The target was a Bacillaceae hydrolase of the HAD superfamily (subfamily IA, variant 1): MNIGFDLDQTLLNFNKCKIESLIQVFIDHKIFSSREDERLEKFLNTYEQVSKYHWEKRGEKPALEVIQFSISDALKNYGVSFDEYLISQRYWELFCCSSYLEPGAIEILDALSKKHQLFCMTNGYSESQRSRLRAANLEHYFEEVFISEELGIAKPNPKALEVCLEKLELNKEETIYIGDSLKNDYLAANGAGIHFYFYNPTNIETTTNKGLTQFSHLKDLLDIL

The starting design was a 63-residue minibinder: MNIDFDKFSPKELLEAMVKYNGDEEQIQQILEAMERKANAGESEEFADLLEIMKEIVKEPDYF

Backbone model:
């Protein structure tokens, strides 16, 4: 069997990678005094909403510029002075070195790689995806890692997965794709004719669907494969 | 141009979700067509897909 994995929020805890890197950069540069700073929780909630807006509207902007806008907007009411470029560079550096795993990721990759051919297909930037894969020591599990920036094709476009099948000469009927996003992963896999297994670790009960295989712990894959 | 999504199969509606990704007006029309078909009881497939599509439109358009 051939098994394709999404990276972020499937094997890596992307939200933790972002949040921990942001907190560390703000403490290092004295924007906040410590993790116990009273303003931190409110700031992180504000940052998430502002960041969502800027990423959705990014167009062709570089990642660093989107990060600068997000940090600047989130801090505008805090009366703090900071170097937006420097802070954004430091954040990006910490984020690219971050390697927080989803629970059970190493164990499942160890087990599945013994019986199956694995590949990775991820939407993201070449720099951040490859650096974080190396930091987490995940690259060696995969026959190949496909990154949307390197391909010029992103999920939900089914061609993003069709290219993976073509380059690895895989039979789609013997291939599954595992991801956490219905918008990006399910639509891409369904359009490519690849079986999709929905990783749903938060146990969102509103997505009970007979036509959708789903699971909440990565180790569950040993029982359903 | 006015696309009549009511003539689309479940597969064609999902393909349209990909084709019109980022176009809020078209995505809303696709969702409304799926909802009309599910409410009309055309098939269990439309009802199942409506739940998935509702979750899809909640997701952000980045990464």
């Amino acid at each position: 069997m051939n098994i394709g994995f999404d990276l972020d929020q499937t094997l890596l805890n992307f939200n933790k990678c972002k949040i921990e890197s942001l907190i560390q950069v703000f403490i290092d540069h004295k924007i906040f005094s410590s993790r116990e700073d009273e303003r931190l929780e409110k700031f992180l909630n504000t940052y998430e909403q502002v960041s969502k807006y800027h990423w959705e509207k990014r167009g062709e902007k570089p990642a660093l510029e989107v990060i600068q806008f997000s940090i600047s907007d989130a801090l505008k009411n805090y009366g703090v002075s900071f170097d937006e470029y420097l802070i954004s560079q430091r954040y990006w550096e910490l984020f690219c070195c971050s390697s927080y795993l989803e629970p059970g990721a190493i164990e499942i990759l160890d087990a599945l790689s013994k019986k199956h051919q694995l590949f990775c297909m991820t939407n993201g930037y070449s720099e951040s995806q490859r650096s974080r894969l190396r930091a987490a020591n995940l690259e060696h599990y995969f026959e190949e890692v496909f990154i949307s920036e390197e391909l010029g094709i992103a999920k939900p476009n089914p061609k993003a997965l069709e290219v993976c099948l073509e380059k690895l000469e895989l039979n789609k009927e013997e291939t599954i794709y595992i991801g956490d996003s219905l918008k990006n992963d399910y639509l891409a896999a369904n359009g490519a004719g690849i079986h999709f297994y929905f990783y749903n670790p938060t146990n969102i009960e509103t997505t009970t669907n007979k036509g959708l295989t789903q699971f909440s712990h990565l180790k569950d894959l040993l029982d359903i494969l | 141009m006015n696309i009549d999504f009511d003539k689309f199969s479940p597969k064609e509606l999902l393909e349209a979700m990909v084709k019109y990704n980022g176009d809020e007006e078209q995505i809303q029309q696709i969702l409304e067509a799926m909802e009309r078909k599910a409410n009309a009881g055309e098939s269990e497939e439309f009802a199942d897909l409506l739940e998935i599509m509702k979750e899809i439109v909640k997701e952000p358009d980045y990464f």

At the site, the binder's first and third helices lay against a largely nonpolar patch formed by the target's Pro156, Leu182, Tyr186 and Leu187. The binder's C-terminal tail ran past the target's Ser181 and Lys183 toward Phe14, Lys52 and Trp55. Every structure and binding effect described here was computed, not measured. Each edit was made on the best design so far, the incumbent, and compared with it.

The first trial, D48S, changed a third-helix aspartate that grazed the target's Asn209. It was predicted to be tolerated, with no gain, so the starting design remained the incumbent. Serine only brushed Asn209 and Gly211, suggesting that this position contributed little.

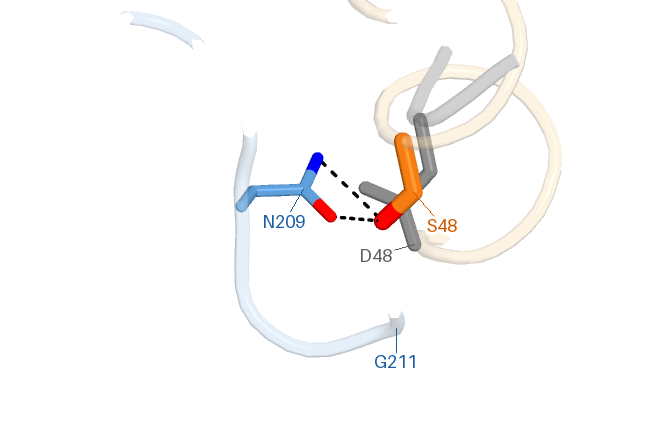
D48S beside target Asn209 and Gly211, with the old side chain gray, the new one orange and target residues blue. These views use one predicted model apiece and draw its polar contacts as dashes; the text counts only contacts that most of the models share.

P60G replaced a tail proline that rested against the target's Lys52. The variant came out far behind in the prediction. Glycine kept no steady contact, and its flexibility probably loosened a tail that the proline ring had restrained.

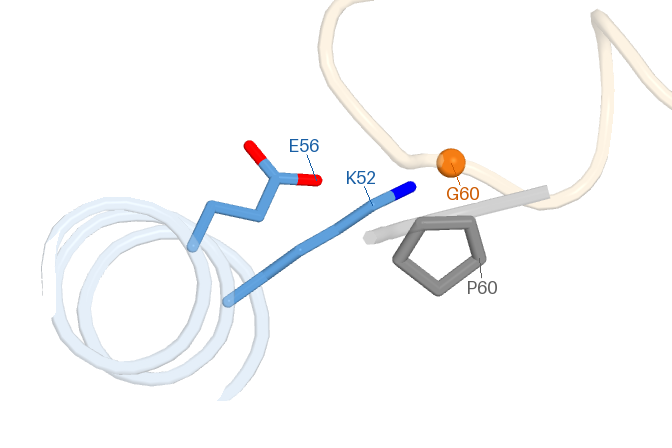
P60G with target Lys52 and Glu56.

Next came E59Y. The binder's Glu59 hydrogen-bonded to the target's Ser181 and to the backbone of Leu182 and Lys183. Tyrosine ranked far worse, and the variant could not be placed reliably on the target. A bulky ring presumably could not replace a carboxylate accepting hydrogen bonds at the start of a target helix.

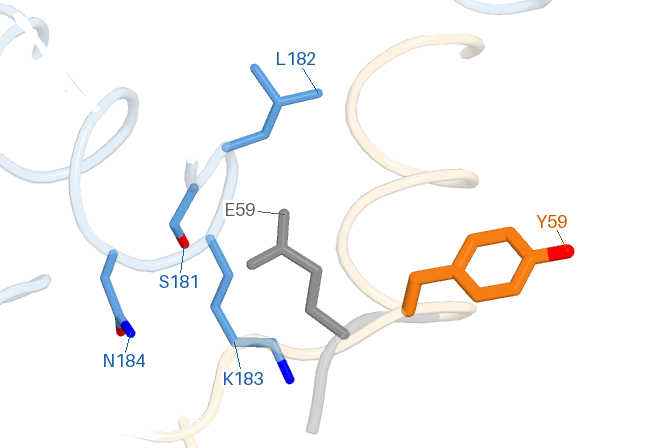
E59Y laid onto the incumbent's pose, with target Ser181, Leu182, Lys183 and Asn184.

F63Q altered the binder's last residue, which lay against the target's Phe14, Gly124 and Tyr125 and hydrogen-bonded through its backbone to Asn184. The prediction hardly moved. Glutamine merely skimmed Asn184, so the terminal ring's contacts appeared dispensable in this design.

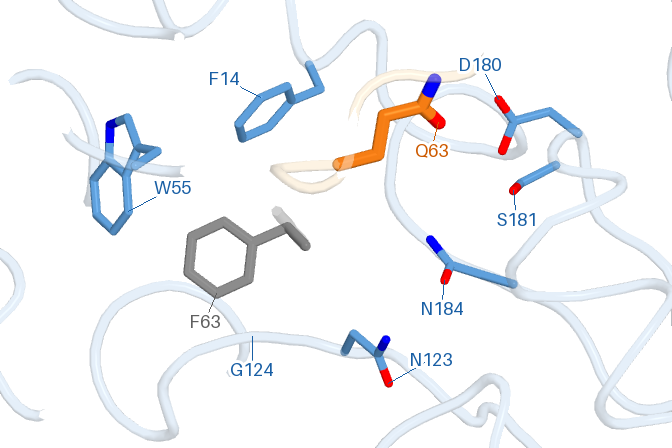
F63Q among target Phe14, Trp55, Gly124 and Asn184.

P60E returned to the proline beside the target's Lys52, and it ranked worse. Glutamate kept that contact and added a salt bridge to the lysine. Since both glycine and glutamate fell short, proline's backbone restraint probably mattered more than an added charge pair.

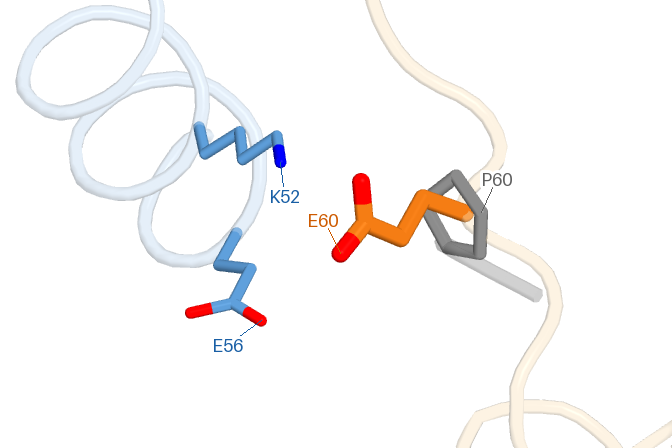
P60E with target Lys52 and Glu56.

In the first helix, V18A shortened a valine that touched the target's Pro156 and Leu187. The edit was predicted to be neutral. Alanine still reached both, and the binder's Asn21 now met Pro156, so a smaller nonpolar group seemed sufficient.

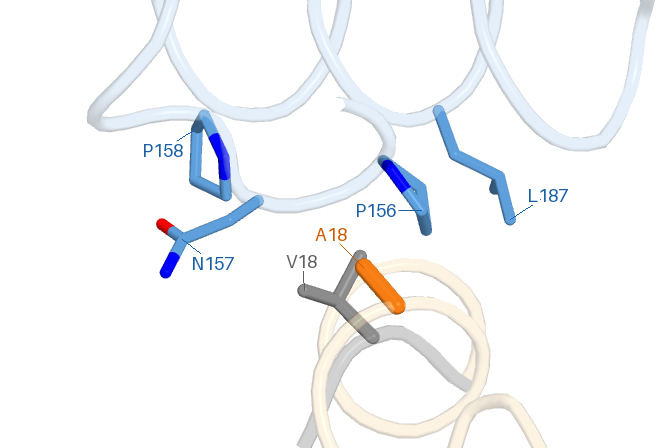
V18A against target Pro156, Asn157, Pro158 and Leu187.

E51D shortened a third-helix glutamate that had only fleeting contact with the target's Thr208 and Asn209. It ranked about level with the incumbent. Aspartate settled against Thr207 and Thr208, hydrogen-bonding to the former and to the latter's backbone. These exposed bonds may have done little more than replace bonds to water.

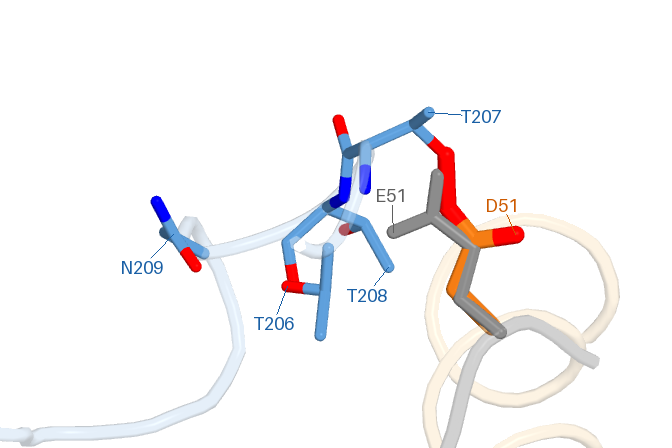
E51D beside the target loop from Thr206 to Asn209.

L49W enlarged a third-helix leucine that just reached the target's Tyr186. This was predicted to be severely damaging. Tryptophan found no steady partner, while the binder's Ile52 left the target's Leu212, and its Pro60 and Tyr62 left Lys52. The large ring may have disturbed the binder's own helix packing and shifted the interface.

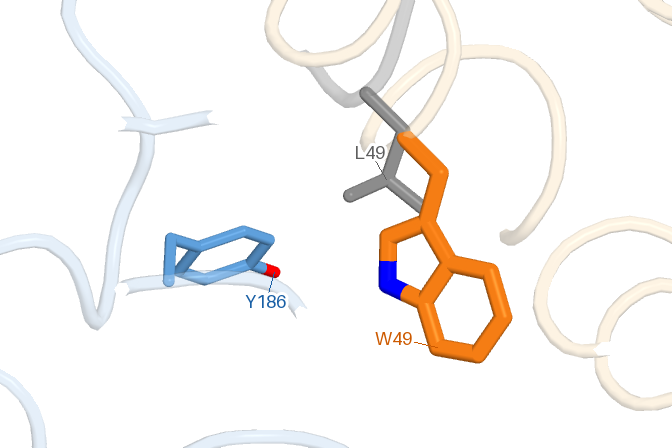
L49W near target Tyr186.

E59D shortened the glutamate bonded to the target's Ser181 and the Leu182–Lys183 backbone. The variant came out far behind in the prediction. Aspartate lost those hydrogen bonds and only grazed Lys183, and a new salt bridge between binder Glu51 and target Lys210 did not compensate. Together with E59Y, this suggested that the position needed both a carboxylate and glutamate's reach.

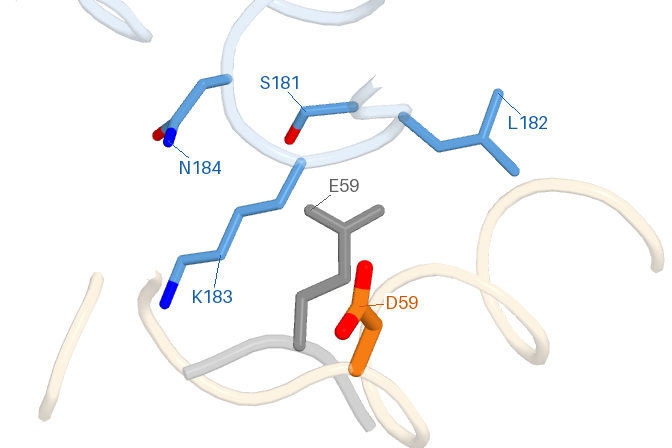
E59D with target Ser181, Leu182, Lys183 and Asn184.

D61Y replaced a tail aspartate that formed a salt bridge with the target's Lys183 and a backbone hydrogen bond to Glu56. It ranked far worse, and no dependable bound arrangement emerged. Losing the charge pair, adding bulk, or both could have unsettled the tail.

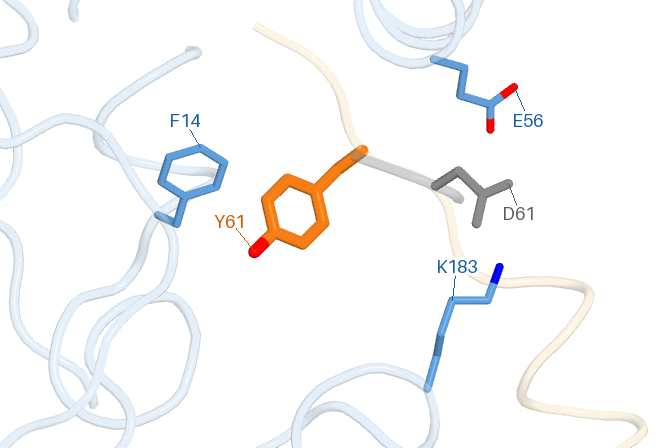
D61Y laid onto the incumbent's pose, with target Phe14, Glu56 and Lys183.

I56D changed a third-helix isoleucine nestled against the target's Leu182, Lys183 and Leu187. The edit was predicted to be highly damaging, and left the binder's placement uncertain. The likely cause was the cost of burying a charge against leucines, where it would lose water without gaining a partner.

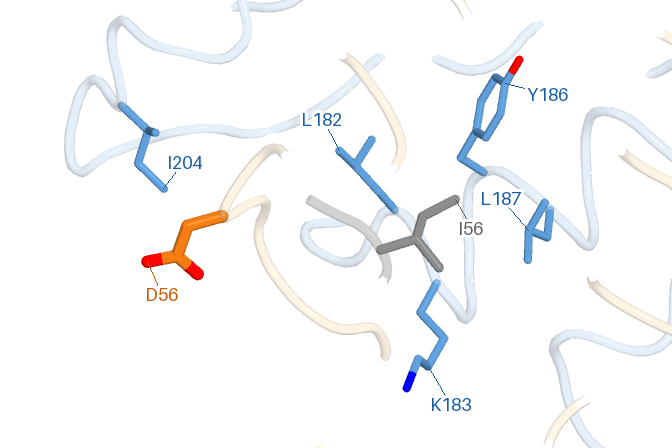
I56D laid onto the incumbent's pose, with target Leu182, Lys183, Tyr186 and Leu187.

One helical turn earlier, I52V trimmed an isoleucine that touched the target's Tyr186, Asn209 and Leu212. Valine came out behind in the prediction. Of those partners it kept only Tyr186, so isoleucine's extra carbon apparently helped fill the space toward Leu212.

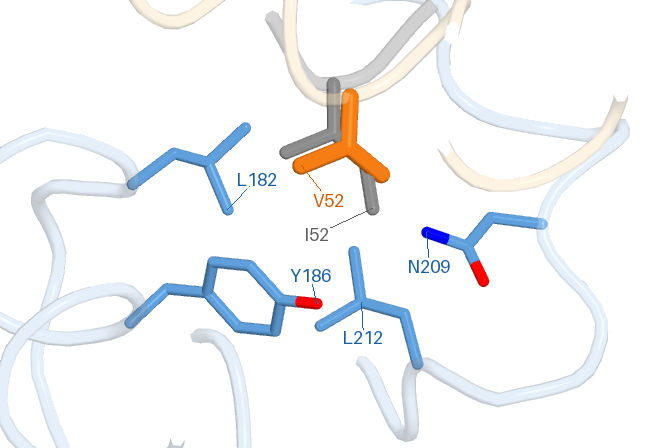
I52V among target Leu182, Tyr186, Asn209 and Leu212.

M17I exchanged a first-helix methionine that lightly touched the target's Leu187. It ranked far worse. Isoleucine made no steady contact, and the binder's Pro60 lost the target's Lys52. These small changes did not explain so large a drop, though a branched side chain may have fitted poorly within the binder.

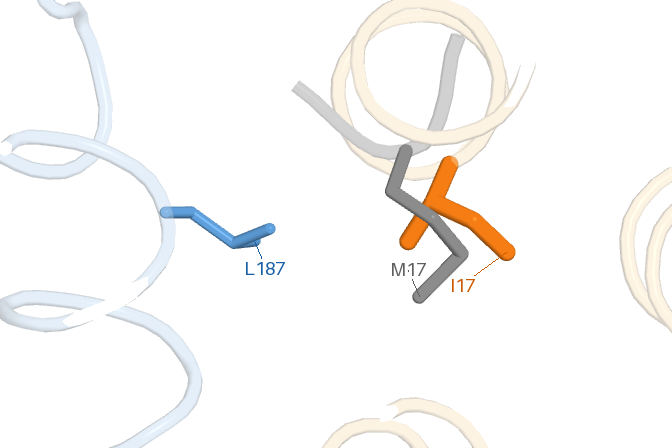
M17I near target Leu187.

Y62L replaced a tail tyrosine that lay on the target's Lys52 and Trp55. It was predicted to be advantageous and became the incumbent. Leucine occupied a different spot, against the target's Asp8, Gln9 and Phe14. The binder's Phe63 now met the target's Glu48, Ser51 and Lys52, while its Pro60 left Lys52. The compact nonpolar side chain probably suited the space beside Phe14 and allowed the tail to repack more favorably.

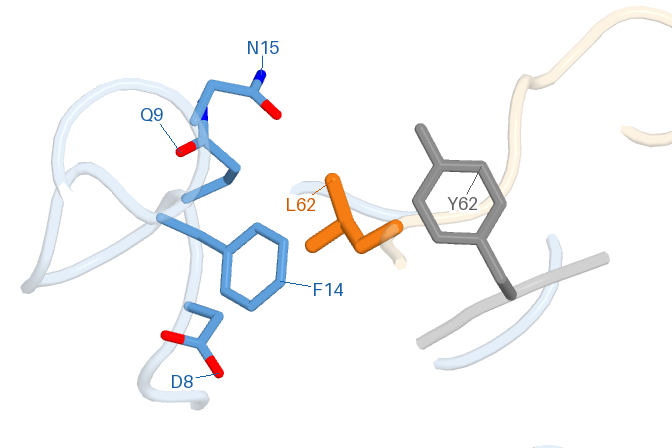
Y62L with target Asp8, Gln9, Phe14 and Asn15, the old binder laid onto the new pose.

E51P was made on the Y62L design, in which the binder's Glu51 had no steady target contact. The variant came out ahead in the prediction and became the incumbent, keeping Leu62. Proline rested against the target's Thr207 and Thr208. Aspartate had reached the same threonines without benefit, albeit before Y62L, so proline's nonpolar ring or its effect on the helix may have made the difference. Proline usually disrupts helices, which made this a result to generalize cautiously.

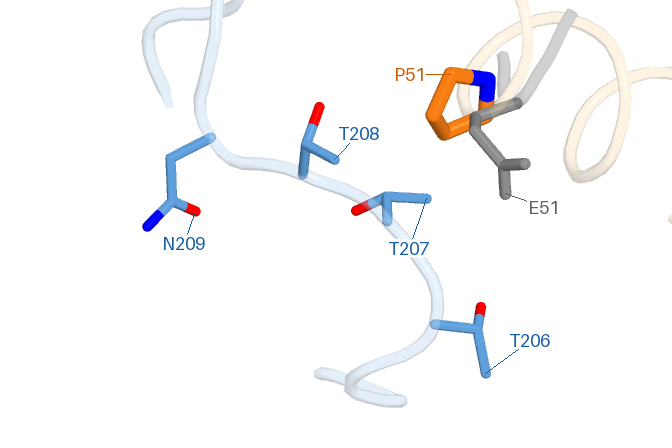
E51P beside the target loop from Thr206 to Asn209.

The best design overall carried E51P + Y62L: MNIDFDKFSPKELLEAMVKYNGDEEQIQQILEAMERKANAGESEEFADLLPIMKEIVKEPDLF

It ranked far better than the start, with a confidently predicted interface. In that model, the binder's Phe63 lay on the target's Lys52 and Trp55, with a backbone hydrogen bond to Lys18. The binder's Glu44 and Asp48 both met the target's Lys210, the glutamate through a salt bridge.

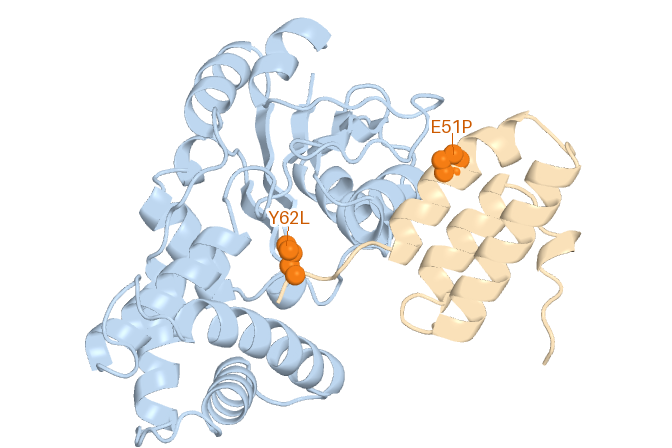
The final complex, target pale blue and binder pale orange, with the side chains changed from the start as orange spheres.

For this target, the predictions favored a nonpolar helical face followed by a precisely anchored acidic tail. The binder's Ile52 and Ile56 covered the target's Leu182, Tyr186, Leu187 and Leu212, while valine or alanine at binder position 18 sufficed against Pro156. In the tail, the preferred residues were Glu59 for the target's Ser181 and adjoining backbone, Pro60 probably for rigidity, Asp61 for the target's Lys183, and Leu62 for its Phe14. Proline was favored at binder position 51, beside the target's threonine loop, and positions 48 and 63 accepted the polar replacements tried.

On the binder, the predictions argued against a charge at 56, a shorter side chain at 52 or 59, tyrosine at 59 or 61, and glycine or glutamate at 60. They also favored keeping Met17 and Leu49, despite their light initial contact with the target. An added hydrogen bond or salt bridge did not by itself ensure better predicted binding.